Scientist: Our target is an aminotransferase class IV protein from Clostridium cochlearium, and the binder is a nanobody. What are the two sequences?

Colleague: Both are below, and residue numbers simply count along each chain as shown, not by an antibody scheme.
Target sequence: MIMFGKYYILNNNIKNLREFDDNIIKGRNTIYEVLKVERGVPLLLEDHIKRLKSTSKLTNLEIWLEESFIEESIKKLIEKNQVEQGSLKFLLNFENKDFICYFEGITFPSEEDFKEGVSTALYNKERENPNAKVLNQEFRKDLDKFIKDKGIFEAILVDRNGFITEGSKSNVFMVKGDKLITTPSKAVLPGITRKQVLDICNELNISVVEKYVNYKELKEVDGIFISSTPFDVLPVKNVDKINFKSSQNSFIVAIMNKYNERIDNYINTKK
Starting nanobody sequence: EVQLVESGGGVVQPGGSLRLSCVASRIISKGHIRAWYRQTPGNQRDWLATITDQGNPQYADSVKGRFTVSRDNAKNTVYLQMNSLRPEDTALYYCRDILETYWGQGTLVTVSS

Modelled complex:
């Protein structure tokens, strides 16, 4: 596991990251959230808390912490590590009643990645509980290894019927003509950025079709992008050997620009 | 506040060409994307083409290879060059800024003998 910064939080205590024991995050019945910190602001925190509550209901794990405690812990960790940009992960381990909050060491997309798009590949794997953000280290470890071995940015998951579902850390959107296509909500993780994308499409009157797309149909798609909290709206330049001019697609560019505007407004409102 | 004015429509024979223009009433700011649509009586507007502020075009399958979208940011103008026109291209043609929600008045194209 890769971590970033000097400190993490365990319950009420700010601790040195050098003391981090991986065992505190390996318990069963652990739910989690990952949010992006940008210019010192935890982005879309309200939506992340709402999703945490939804996960709690779906898994029948009753949250023992006040929302204010979680929010204050996040702010404190940002201040203590003096983070301007980072990926913040927090976990509720119900086995031990532990709250853990730390910065992940991830590689954010570069300006070139947004300008050109990123490489992806198909991976045959299904999430056990697609609508709940529950920690599954074996699932994550397999996907991270595949991504590393292929030298790609993200894996695109394909279910047992050959349908594209989501990325390993993201939601997947396809563009055909003036229509956006994405997997039905019931079949994927309820992405915070996915919700922003759908709201943007509604605002811009871009038609969205929620349907399953077989991987064999990818060559008929005009562009692909992925969305997630750490990756924003990120164009995909290829899936395996199929190339896409996603970063030049008018609808993808429009969605990216509107998303960036919303994030800028969010940050300005929080400062 | 931004008004889009389509022009260049008219009557043309099958196989002919027309160039439509879409002029914005205000300076086109960075990030604005122009789209062309058309509408026949009793039908919804069909998307035809878009162009980004960087000049990257996209086309509907029905017009790919026959229509070309381009822009001149200095003149606040987007063009639709229509070649090899067919009777089924007869429609009212609209220009729209994809980041805005308003429509222009349109310009009528009639393709007939």

Scientist: Where does the nanobody sit?

Colleague: On a patch formed by target helix residues E203, L204, Q248, S250, F251, V253, A254, N257 and K258, with loop residues G177, D178, N205 and N249 beside them. It mixes greasy surface, such as F251 and A254, with polar groups, such as S250 and N249. On the binder, I33 in CDR1, T50, T52, N56 and Q58 in CDR2, and R96, I98 and L99 in CDR3 do much of the touching, along with framework residue W47. Everything here, structures and effects alike, is computed at the binding interface from predicted models; none of it is measured.

Scientist: Take T52F first. For binding to the target, is this mutant an upgrade or a downgrade?

Colleague: T52 is a small CDR2 residue resting against the target's S250 and V253. The mutation is predicted to be a large downgrade, so the best design so far is still the starting one. F52 gets no reliable placement, so its contacts can't be read. Phenylalanine is much bulkier than threonine, and probably too big for this spot.

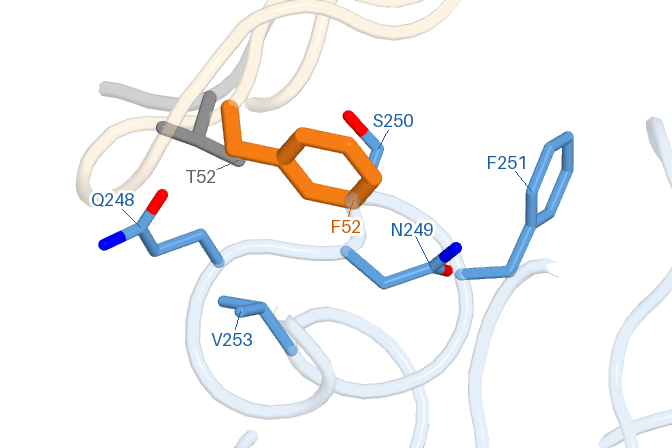
T52F, laid onto the earlier design's pose, with the old side chain in gray, the new one in orange and target residues including S250 and V253 in blue. Only one of the repeated predictions is pictured each time, with dashes for its possible hydrogen bonds; the text counts only contacts that most of the models share.

Scientist: Next, T50V/T101S. Can you tell me whether the pair improves or worsens binding to the target?

Colleague: T50, in CDR2, hydrogen-bonds to the target's S250 and lies against S250 and F251. T101, in CDR3, only grazes the target's E203. Neither; the pair looks neutral in the predictions, and the best design so far is unchanged. V50 keeps touching S250 but loses the hydrogen bond and F251, while N56 lets go of Q248. In return, S101 hydrogen-bonds to the backbone of E203, and Q58 gains hydrogen bonds to S250. Those gains and losses may roughly cancel.

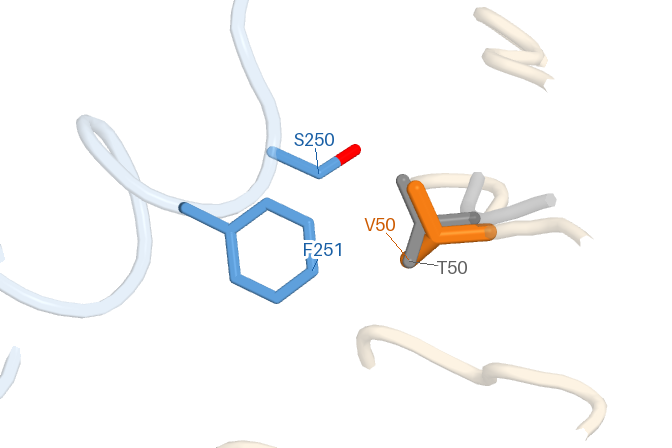
T50V beside the target's S250 and F251.

Scientist: And T50L? Does binding to the target get worse or better?

Colleague: This replaces the same T50, with its hydrogen bond to S250 and its contact with F251. Much worse, most likely, so the mutation is dropped. The model offers no dependable position for L50. Leucine can't make the hydrogen bond, but neither can valine, so leucine's extra size is the likelier problem.

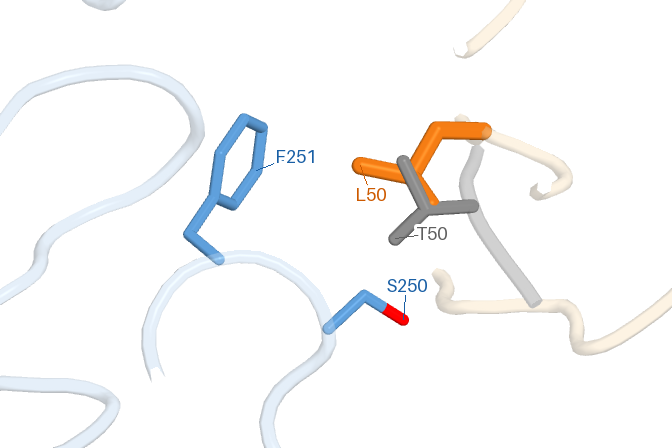
T50L beside the target's S250 and F251.

Scientist: Might the T52H/Q58L mutant be expected to bind the target more poorly?

Colleague: T52 touches S250 and V253, and Q58, also in CDR2, hydrogen-bonds to the target's N249. Yes, far poorer binding is expected, and the best design so far stays put. Neither new residue is placed with confidence. Histidine is larger than threonine, and leucine can't replace glutamine's hydrogen bond; either could hurt, and the pair doesn't show which does.

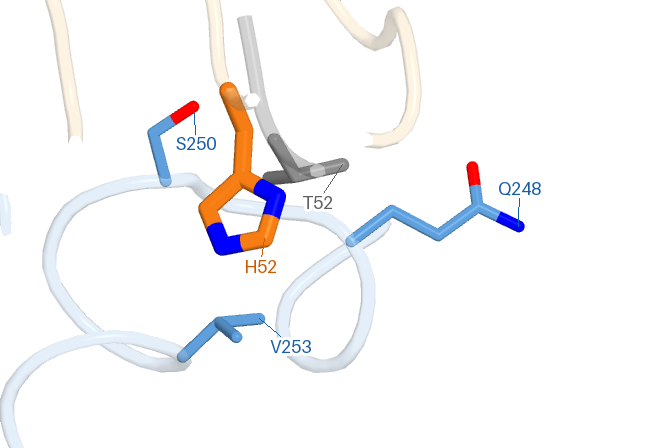
T52H near the target's Q248, S250 and V253.

Scientist: Now CDR3, with I98W. Upgrade or downgrade?

Colleague: I98 lies against the target's F251. By prediction it is a steep downgrade, and isoleucine stays. W98 has no trustworthy pose. Tryptophan is aromatic and could in principle suit F251, but it is far larger than isoleucine, and there may be no room for it.

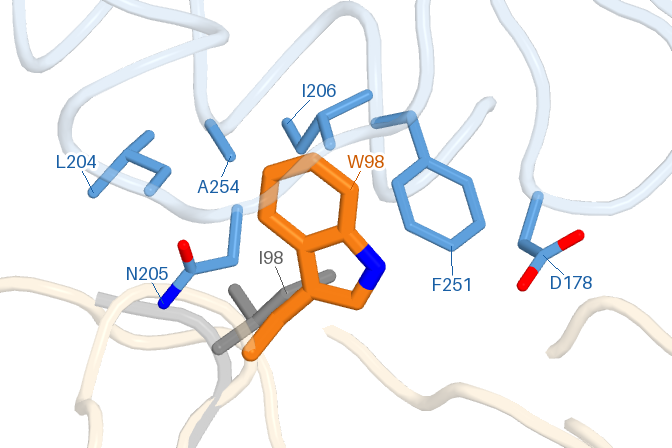
I98W, laid onto the earlier design's pose, near target residues including L204, F251 and A254.

Scientist: What about I98S/T101I: does it improve or worsen binding?

Colleague: Here I98 gives up its greasy contact with F251, and T101 its light touch on E203. The pair is predicted to worsen binding severely, so it isn't kept. Neither side chain settles in the model. Serine is small and polar, a poor substitute for isoleucine against F251, though I101 may share the blame.

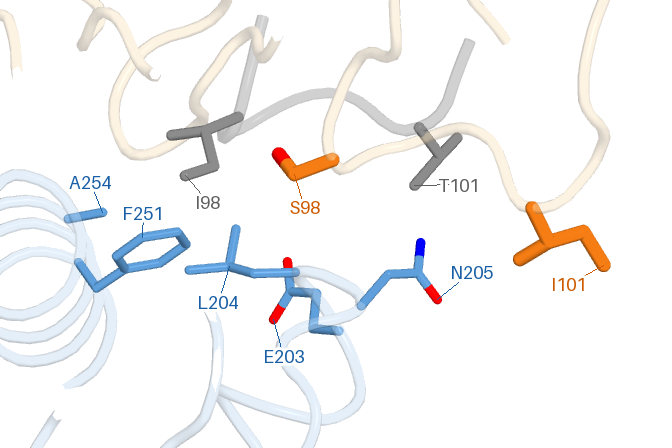
I98S and T101I near target residues including E203, L204 and F251.

Scientist: T50M/T101R, then. Worse or better?

Colleague: T50 is the residue bonded to S250 and resting on F251; T101 is the one grazing E203. Far worse, most likely, and the best design so far carries on unaltered. No contacts can be trusted for M50 or R101. Methionine is longer than threonine and can't replace its hydrogen bond, but the effect of R101 can't be separated out.

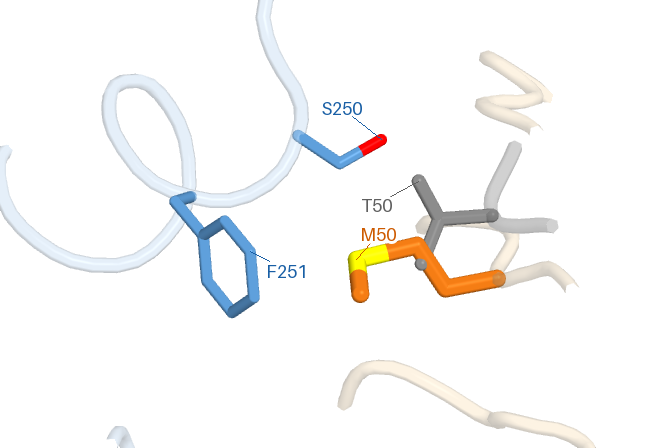
T50M beside the target's S250 and F251.

Scientist: Might I33V/T52G be expected to bind more poorly?

Colleague: I33, in CDR1, covers the target's S250, V253 and A254, and T52 touches the first two of those. Yes, poorer binding is expected, though the predicted drop is less severe than the large ones so far. The pair is set aside. Neither position is modelled clearly. Both mutations trim side chains, so lost contact with the helix is a reasonable guess.

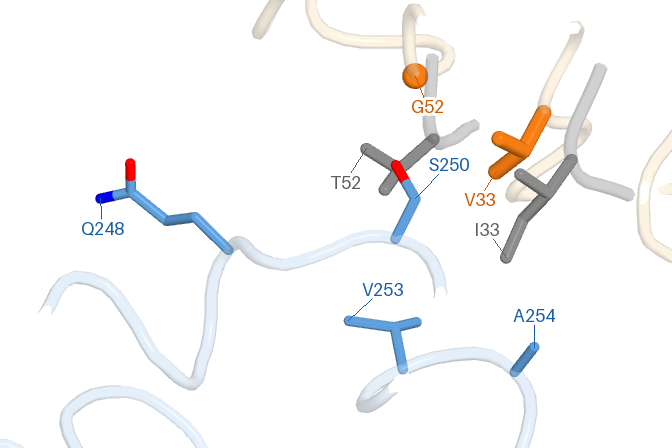
I33V and T52G near the target's Q248, S250, V253 and A254.

Scientist: Let's go to D53E/N56R. Is that an upgrade or a downgrade?

Colleague: Both are in CDR2. D53 has no steady contact with the target, while N56 lies against Q248. An upgrade, according to the predictions, and this mutant becomes the best design so far. R56 still covers Q248, E53 still touches nothing steadily, and Q58 gains a hydrogen bond to the backbone of S250, while T52 loosens its hold on S250. The new bond may help, but credit can't be divided between the two mutations.

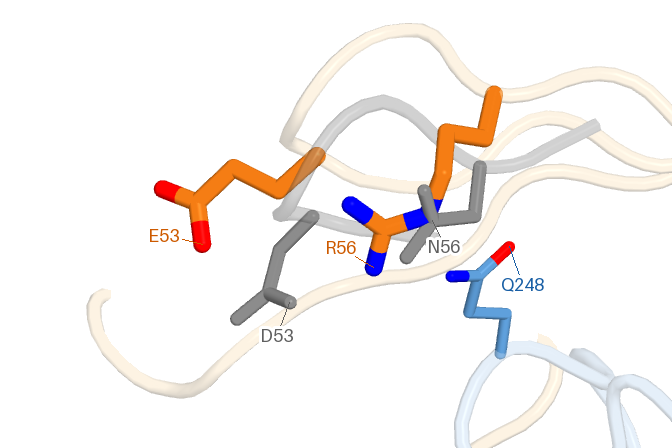
N56R and D53E, with the target's Q248.

Scientist: With that as the base, does T50H improve or worsen binding?

Colleague: T50 still hydrogen-bonds to S250 and touches F251. It is predicted to worsen binding badly, so threonine remains. H50 isn't placed convincingly. Histidine is polar, so polarity alone doesn't seem to be enough; its larger ring probably doesn't fit.

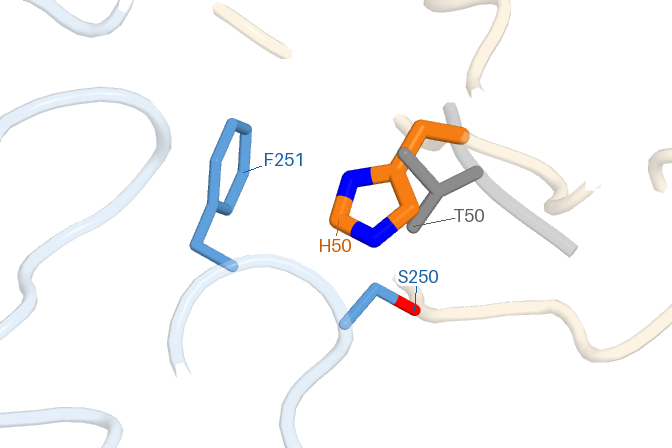
T50H beside the target's S250 and F251.

Scientist: And T50K/R96M: worse or better?

Colleague: T50 has the contacts just described, and R96, in CDR3, hydrogen-bonds to the backbone of the target's L204. Much worse, most likely; the best design so far is untouched. Neither new side chain has a credible pose. Lysine brings length and charge next to F251, and methionine can't make arginine's hydrogen bond, so either or both could be at fault.

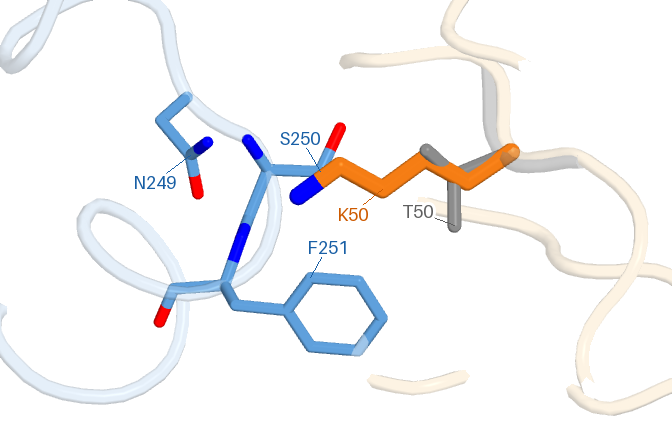
T50K, laid onto the earlier design's pose, near the target's N249, S250 and F251.

Scientist: Might R56I be expected to bind the target more poorly?

Colleague: R56 is the recently introduced arginine, lying against Q248. No; it should bind better, by the predictions, and R56I joins the best design so far. I56 still rests on Q248. As this mutation stands alone, the gain belongs to it. Isoleucine is shorter and uncharged, so it may cover Q248 without a charge to accommodate.

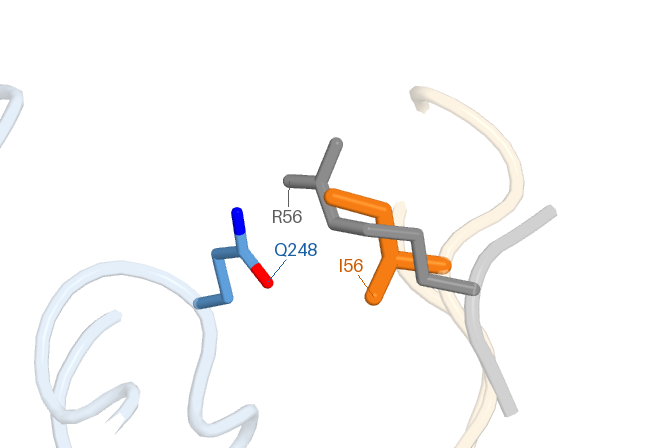
R56I beside the target's Q248.

Scientist: The surroundings have changed, so T52F again. Upgrade or downgrade?

Colleague: T52 now only brushes Q248 and S250. Still a large downgrade in the predictions, and threonine is retained. Once more, F52 has no pose worth reading. The lighter contact doesn't seem to have made room for a bulky aromatic ring.

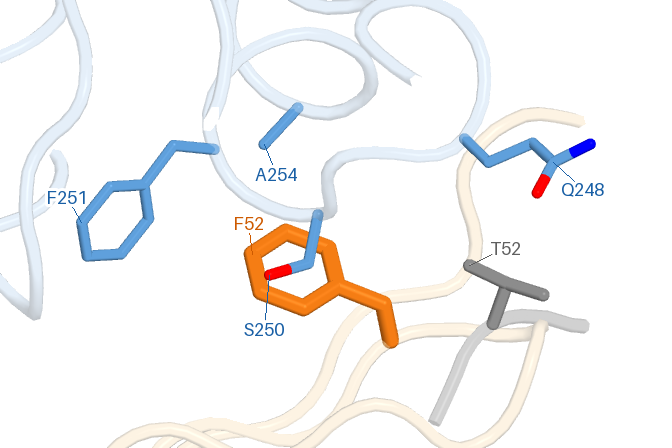
T52F near the target's Q248, S250, F251 and A254.

Scientist: Does T101N improve or worsen binding?

Colleague: T101 lightly touches the target's E203, L204 and N205. It is predicted to improve binding, so N101 enters the best design so far. Yet N101 grazes the same three residues, and I98 even loses its contact with F251. The contacts don't explain the gain.

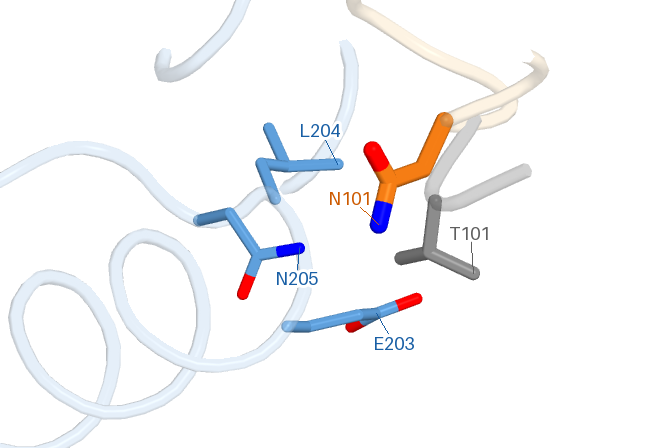
T101N near the target's E203, L204 and N205.

Scientist: G31L, in CDR1: does binding get worse or better?

Colleague: G31 has no side chain to speak of and just skims the target's N257. Most likely neither, so the best design so far stays the same. L31 does settle against N257, but T50 loses its contact with F251, which may offset the gain.

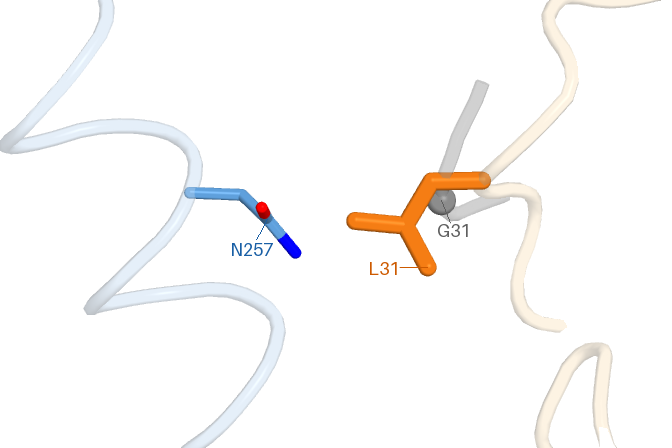
G31L beside the target's N257.

Scientist: Might Q54E be expected to bind more poorly?

Colleague: Q54, in CDR2, makes no lasting contact with the target. No; binding should be similar, and the mutation isn't adopted. E54 doesn't reach the target steadily either, which fits the flat prediction.

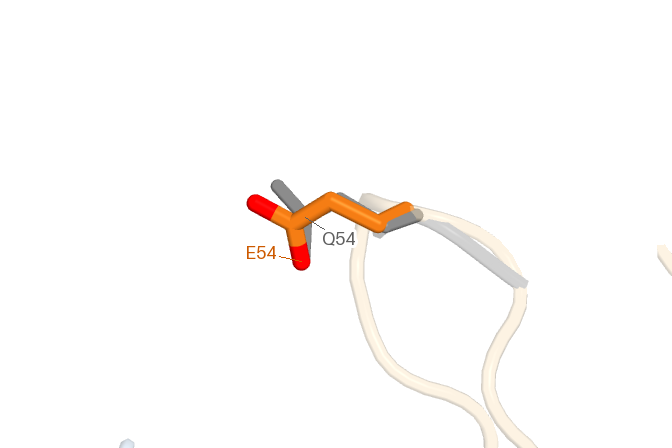
Q54E, with no target residue close enough to be drawn.

Scientist: And H32R, next to I33. Upgrade or downgrade?

Colleague: H32 has no steady contact with the target. A downgrade is predicted, so histidine stays. R32 doesn't make contact either, so the interface gives no reason for the loss.

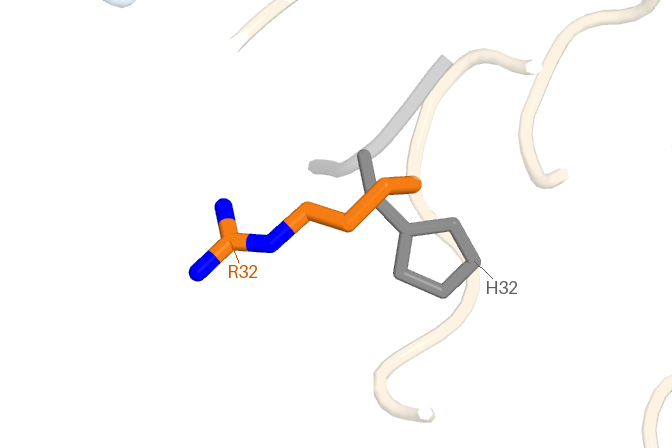
H32R, with no target residue close enough to be drawn.

Scientist: Where does that leave the design?

Colleague: The overall best is the start plus D53E, N56I and T101N, predicted to bind far better than the start, with moderate confidence in its modelled interface.
Final nanobody sequence: EVQLVESGGGVVQPGGSLRLSCVASRIISKGHIRAWYRQTPGNQRDWLATITEQGIPQYADSVKGRFTVSRDNAKNTVYLQMNSLRPEDTALYYCRDILENYWGQGTLVTVSS

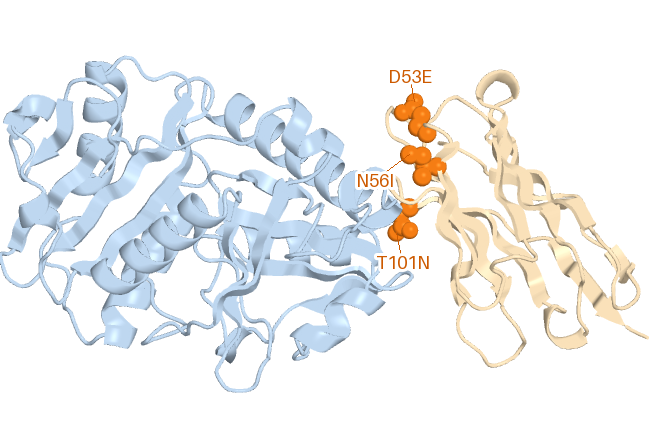
The whole final complex, with the target in pale blue, the binder in pale orange and the side chains that differ from the start as orange spheres.

Scientist: So what does this target want from a binder?

Colleague: The predictions favor small side chains at the center of CDR2. At 50, threonine bonds to S250 and touches F251; valine, tried with T101S, holds level, while leucine and histidine alone, and methionine and lysine in pairs, fare far worse. At 52, keep threonine: phenylalanine fails twice, and histidine and glycine do poorly in pairs.

At 56, a medium, uncharged, greasy residue over Q248 looks best, with isoleucine beating arginine directly. Keep Q58 for its hydrogen bond to the backbone of S250, and R96 for its bond to the backbone of L204, although each was replaced only alongside another mutation.

At 98, isoleucine is the safe choice. Tryptophan is heavily disfavored, and serine is too, though only in a pair. At 101, asparagine is favored for reasons the contacts don't show. I33 covers S250, V253 and A254, and its only replacement, valine, came with T52G. W47 and L99 also touch the target but were never varied.

Above all, avoid bulk at 50 and 52, and don't assume that a residue without contacts is free to change: Q54E looks harmless, but H32R doesn't.